# Editing a nanobody against a Paraburkholderia cupin protein

A leucine sat on a strand of the target, a cupin domain-containing protein from Paraburkholderia, and side chains from all three CDR loops of the starting nanobody gathered around it. Every structure and binding effect described here was computed, not measured.

Target sequence: MQLLSMTPRIFKSPQPADFSAFSPVPQPVGQPVTQTRSTSESVPAPGMQVGIWEATPGVWHRQVTKREYSYFIEGHCFFTPYDGEPIEIKAGDSVFFPENSLGIWDIREVTRKAYLIMD

Starting nanobody: EVQLVESGGGLVEAGGSLRLSCVASGLTNSGATLAWFRQVPGQEREFVSHIQVKDGSTYYADSVKGRFTISRDNAKNAMYLQMNELKPDDTAVYYCAAIVPVDDDGYSDGVYIFWGQGTQVTVSS

In silico complex, binder last:
Amino acid sequence: MQLLSMTPRIFKSPQPADFSAFSPVPQPVGQPVTQTRSTSESVPAPGMQVGIWEATPGVWHRQVTKREYSYFIEGHCFFTPYDGEPIEIKAGDSVFFPENSLGIWDIREVTRKAYLIMD
Amino acid sequence: EVQLVESGGGLVEAGGSLRLSCVASGLTNSGATLAWFRQVPGQEREFVSHIQVKDGSTYYADSVKGRFTISRDNAKNAMYLQMNELKPDDTAVYYCAAIVPVDDDGYSDGVYIFWGQGTQVTVSS
């Protein structure tokens, strides 16, 4: 019955143990090689995924295949769409990624974001 | 294993047309994107166009909009780039690419990009 609860769910600030292990991105561009980790979150809303994501400095190619809204908690990074100019992102910024956004992430400082992905 | 083979490059006069083909084998991920990039020696690869495998959505770099058309034939596992109104600035090696997300849920740490060998397009003035 938890999946049908009407009670709001709070997601407290994550502790280190709430994250997955860091993993390298699949095809990094040069050095350093970005490591990423995320929390595992369940919500009573089909088609939605939420969590906290963290990345260490580095550059790699990324496809955001599903619509995503992200609030950047800390860090400094750029997302460069293949056909566009770099988008500079700092702590406190929010970004909406349309379905199938393709581009390059460039993480300048350890970056953490809260994300909502919706089918 | 994903493998990509381009063909159709060549020499053409300015204002002319060429059609590039890319046969992709081993591509099983429906969330993948097929793309064309191009490269002039001494420069980084430049995005040209892409097409989403799942729904056929297309996208183009501003420099080619209105002149180039990307398409796909699912039955042949082939992608095409129709290039019209070619300009000398379009001269480059054109690469077919398959951009494959690490997982299918739409949130991944990145992609694997598989590249073809390239095909030369030369546009004379």

That leucine was the target's L102, touched by the binder's T33, H50 and I99 (numbering is sequential along each chain, with no antibody scheme). Binder framework residues F37 and F47 leaned on target Y82, while CDR3 ran along the target's strand from W60 to Q63. Each candidate carried one edit to the binder and was compared with the incumbent, the best design so far.

## Y107W

Y107W in CDR3 left computed binding about level. The tyrosine had rested against target Y115 and I117; tryptophan kept I117 and traded Y115 for Q49. Either aromatic ring seemed to suit this patch, and the starting design remained the incumbent.

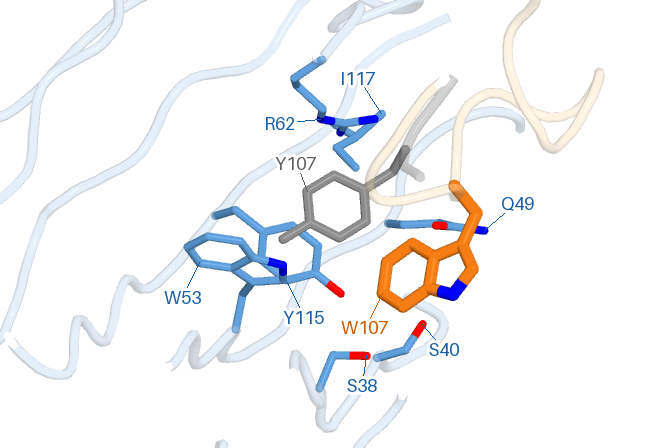
Y107W near target Q49, Y115 and I117, with the old side chain gray, the new one orange and target residues blue. Each close-up shows one of several predicted models, with close polar atoms joined by dashes; the text counts only contacts that most of the models share.

## I99A

Computed binding went down with I99A, and the edit was dropped. This CDR3 isoleucine had pressed against target L102. The alanine variant could not be placed reliably, so its contacts were unknown, but a lone methyl group probably left too little to cover the leucine.

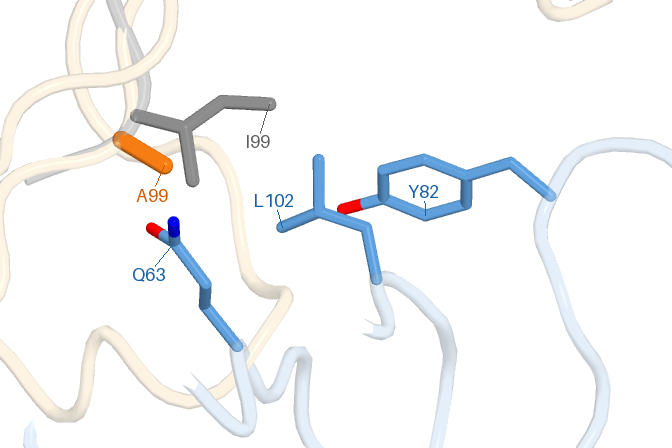
I99A laid onto the incumbent's pose, with target Q63, Y82 and L102.

## I99M

I99M also lowered computed binding and was discarded. Again no dependable pose emerged. Methionine is hydrophobic and large enough to reach target L102, so its flexibility may have been the drawback compared with the stiffer, branched isoleucine.

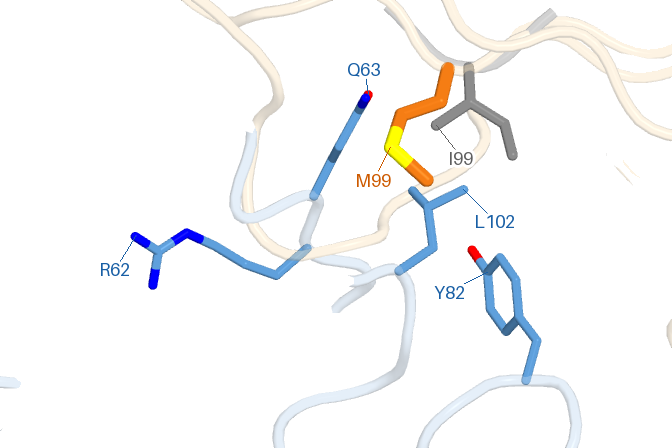
I99M laid onto the incumbent's pose, with target R62, Q63, Y82 and L102.

## Y112S

With Y112S in CDR3, computed binding hardly moved. The ring had lain against target P26, whereas serine only grazed Q27. Next door, binder I113 exchanged its backbone hydrogen bond to Q27 for a packing contact. The ring appeared dispensable, but the incumbent stayed.

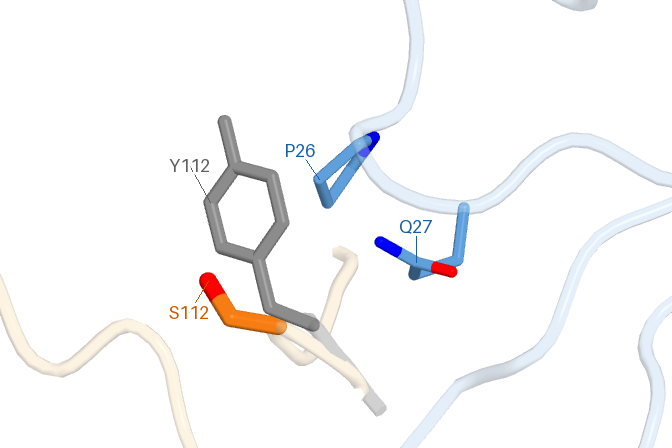
Y112S beside target P26 and Q27.

## S108Y

S108Y made little difference to computed binding and was not kept. This CDR3 position hydrogen-bonded to target R62 through its backbone, which tyrosine did just as serine had. Binder Y107 picked up hydrogen bonds to target E68 and K113, with no net benefit.

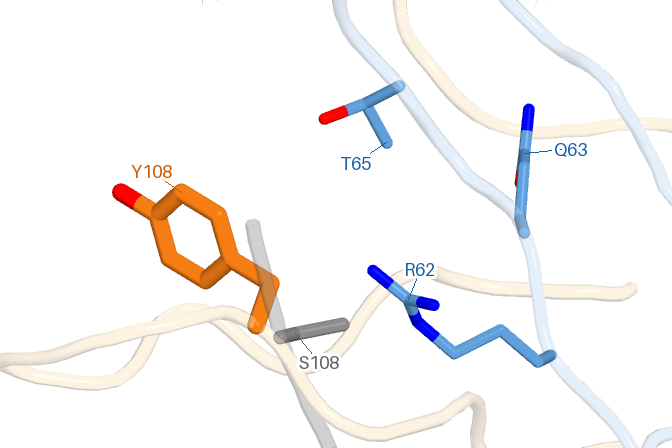
S108Y with target R62, Q63 and T65.

## Y112D

Computed binding held steady after Y112D, so the incumbent stood. Aspartate gave up the ring's contact with target P26 and merely brushed P26 and Q27. That even a charge was tolerated suggested a forgiving position at the rim of the interface.

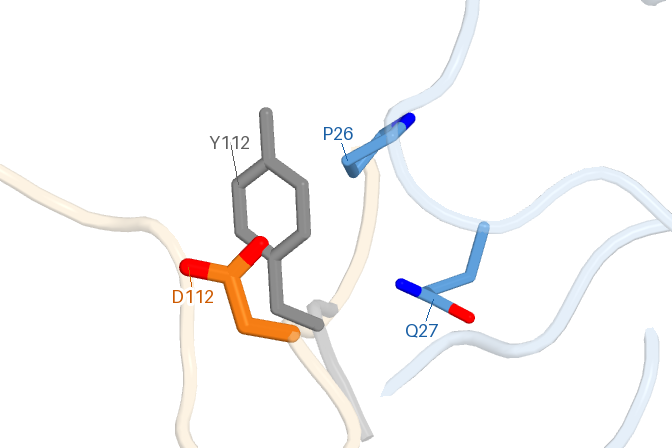
Y112D beside target P26 and Q27.

## I99F

I99F produced no clear change in computed binding and was set aside. Phenylalanine kept the isoleucine's contact with target L102 and also reached Y82. Taken with alanine and methionine, this suggested that position 99 needed a hydrophobic side chain both bulky and fairly rigid.

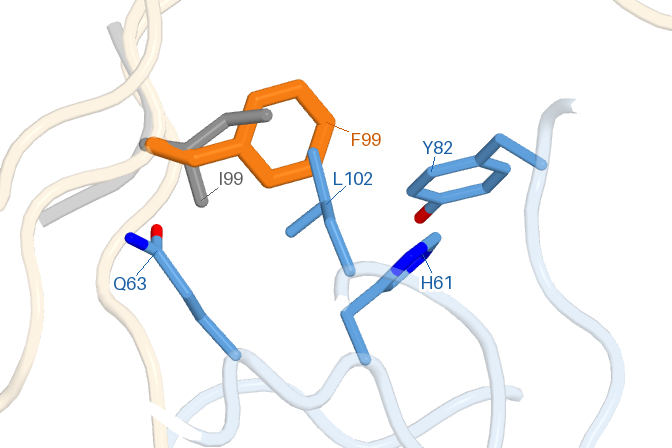
I99F among target H61, Q63, Y82 and L102.

## S108G

Computed binding went up with S108G, which became the new incumbent. The backbone hydrogen bond to target R62 survived, and both neighbors gained: binder Y107 met target K66, and binder D109 hydrogen-bonded to target W53. That W53 bond had also appeared in level candidates, so it was unlikely to be the whole explanation. Glycine may have allowed a backbone shape less accessible to serine or tyrosine.

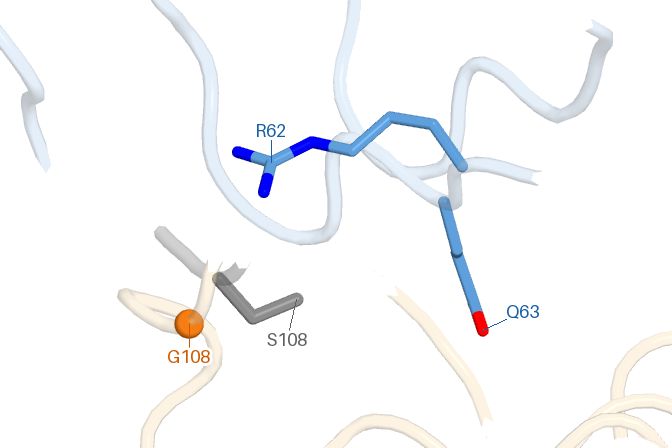
S108G with target R62 and Q63.

## G31Y

G31Y in CDR1 raised computed binding and joined S108G in the incumbent. Glycine had offered only a backbone hydrogen bond to target Q63. Tyrosine preserved it and settled against target T65, probably helping by covering surface that glycine could not reach.

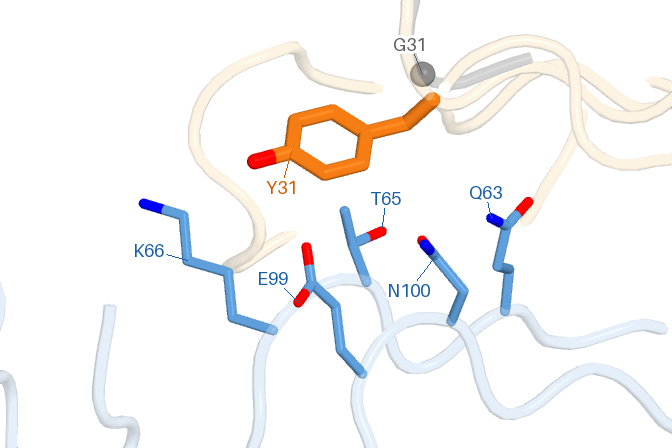
G31Y near target Q63, T65, K66, E99 and N100.

## V111L

V111L sent computed binding sharply down and was rejected. This CDR3 valine had nestled against target H61 and Q63. The leucine variant yielded no trustworthy pose, leaving the cause uncertain. The space may have been too tight for a longer side chain, and valine's branching close to the backbone also suits an extended chain lying along a strand.

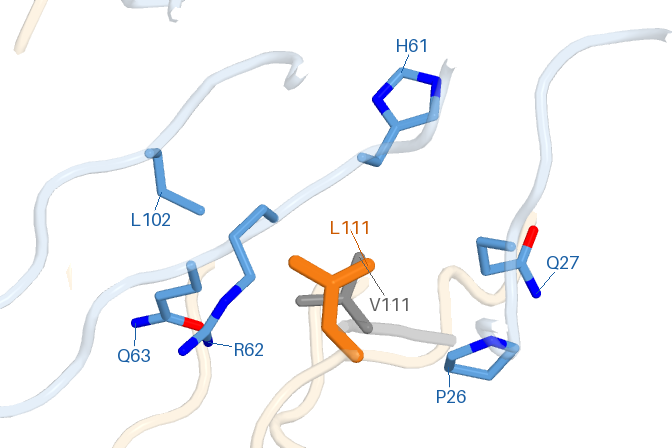
V111L with target P26, Q27, H61, R62, Q63 and L102.

## V111N

Computed binding fell steeply with V111N as well, and valine stayed. Asparagine touched target R62 and Q63 and hydrogen-bonded to the Q63 backbone, but lost the packing against H61. The new polar bond apparently could not replace the fit of a compact, branched hydrophobic group.

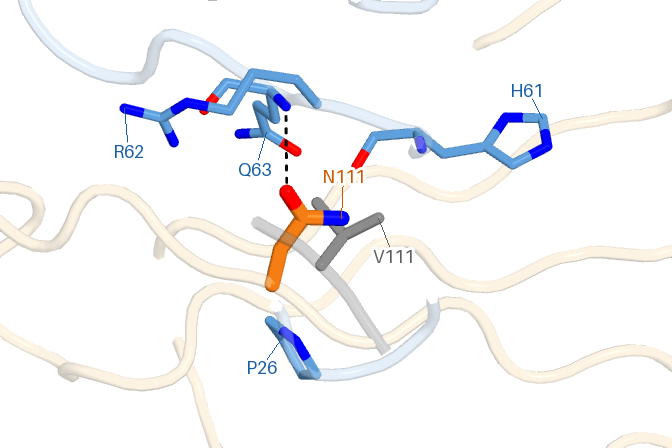
V111N with target P26, H61, R62 and Q63.

## Y31L

After Y31L, computed binding was essentially unchanged, and the incumbent kept its tyrosine. Leucine reproduced both the backbone hydrogen bond to target Q63 and the contact with T65. The earlier gain here therefore seemed to come from having a sizable side chain, aromatic or not.

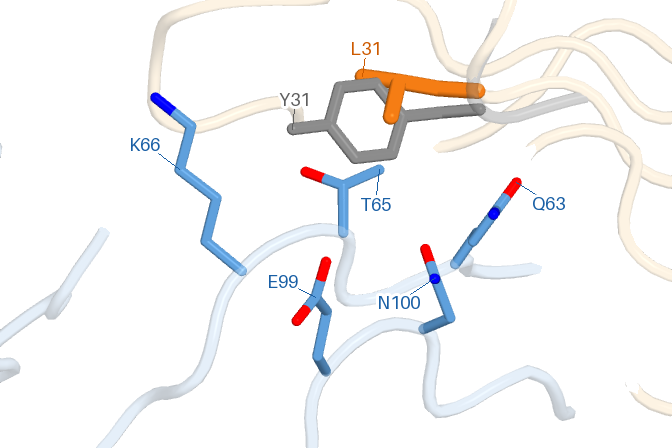
Y31L near target Q63, T65, K66, E99 and N100.

## H50M

H50M in CDR2 lifted computed binding and was carried forward with S108G and G31Y. Histidine and methionine both touched target L102, but the less polar methionine was plausibly the better partner for a leucine. Relative to the incumbent, nearby binder Q52 also gained hydrogen bonds to the side chain and backbone of target N100.

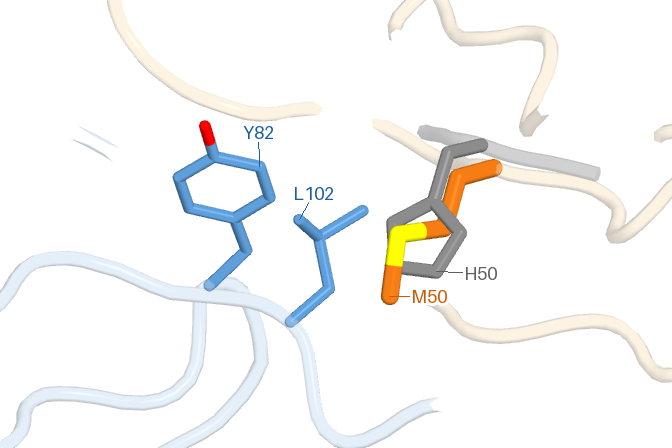
H50M against target Y82 and L102.

## G110V

Computed binding dropped with G110V in CDR3, which was not adopted. Glycine had only skimmed target P26, W60, H61 and R62. Valine pressed into V25, P26 and W60, and the pose shifted. New contacts formed elsewhere, but binder V102 left target P26, Y107 left K66, and D109 lost its hydrogen bond to T36. The added bulk probably pushed the loop out of its seat.

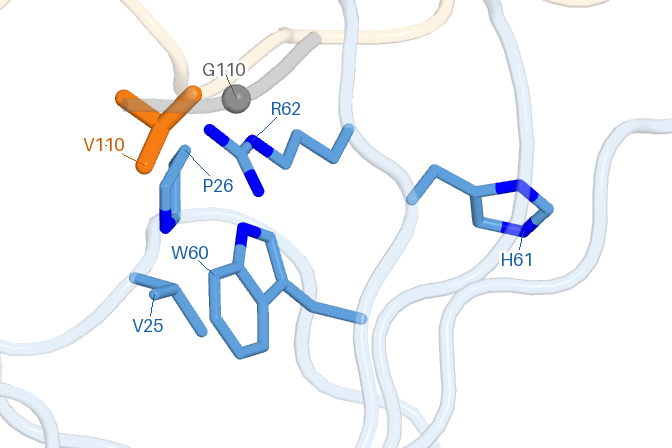
G110V among target V25, P26, W60, H61 and R62.

## D109Y

D109Y brought computed binding down, so aspartate stayed. This CDR3 carboxylate had hydrogen-bonded to target T36 and W53 and formed a salt bridge with R62. Tyrosine kept the backbone hydrogen bond to W60 and lay against W53, but a neutral ring evidently could not stand in for that charged network.

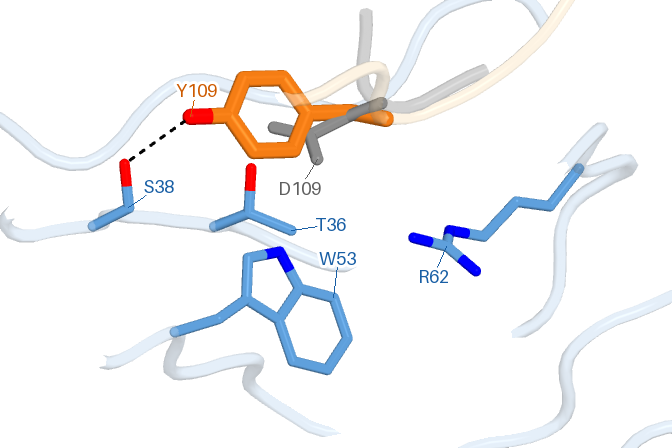
D109Y with target T36, S38, W53 and R62.

## V102P

V102P in CDR3 left computed binding roughly where it was, and the incumbent held. Valine had rested on target P26, which proline scarcely reached. Binder Q52 also lost its hydrogen bonds to target N100. The contacts did not explain why these losses cost so little, though they cautioned against crediting those bonds for the H50M gain.

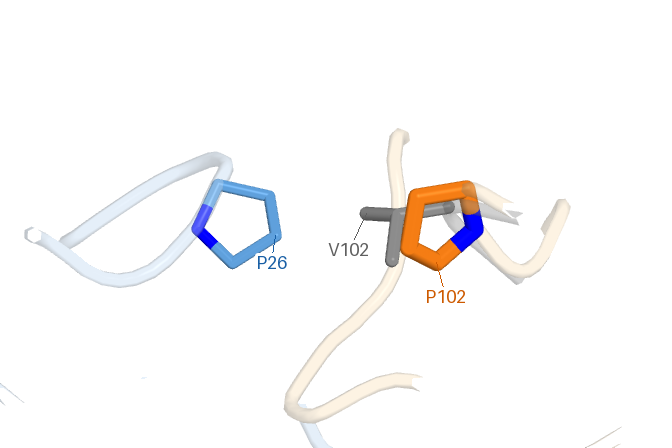
V102P beside target P26.

## The final design

The best design combined S108G, G31Y and H50M. Its computed binding was far above that of the starting nanobody, and its predicted interface was of moderate confidence.

Final sequence: EVQLVESGGGLVEAGGSLRLSCVASGLTNSYATLAWFRQVPGQEREFVSMIQVKDGSTYYADSVKGRFTISRDNAKNAMYLQMNELKPDDTAVYYCAAIVPVDDDGYGDGVYIFWGQGTQVTVSS

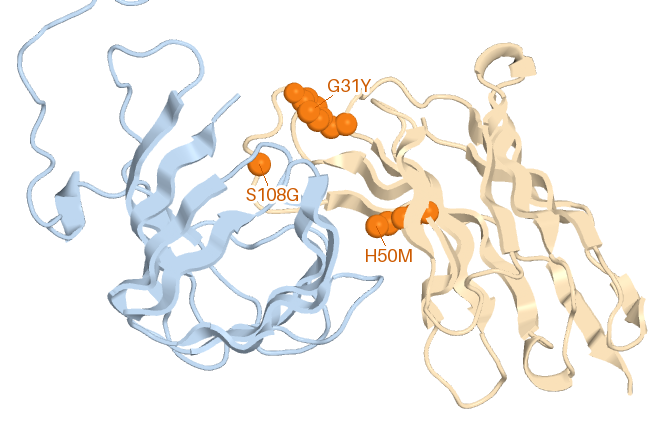
The final complex, with the target pale blue, the binder pale orange and side chains that differ from the start as orange spheres.

## What this target wants

The predictions favored a close fit between CDR3 and the target's W60 to Q63 strand. That meant valine at binder position 111 against target H61 and Q63, glycine at 108 and 110, and aspartate at 109 to engage target T36, W53 and R62.

Around target L102, they favored hydrophobic cover: isoleucine or phenylalanine at binder position 99, and methionine at 50. Tyrosine or leucine at 31 served against target T65, and tyrosine or tryptophan at 107 against target I117. The framework contacts with target Y82 and D83 persisted but were never tested by an edit, while binder positions 102 and 112, near target P26, tolerated the substitutions tried.

The changes to avoid, by these predictions, were a longer or polar side chain at binder position 111 above all, then bulk at 110, loss of the carboxylate at 109, and a small or floppy residue at 99.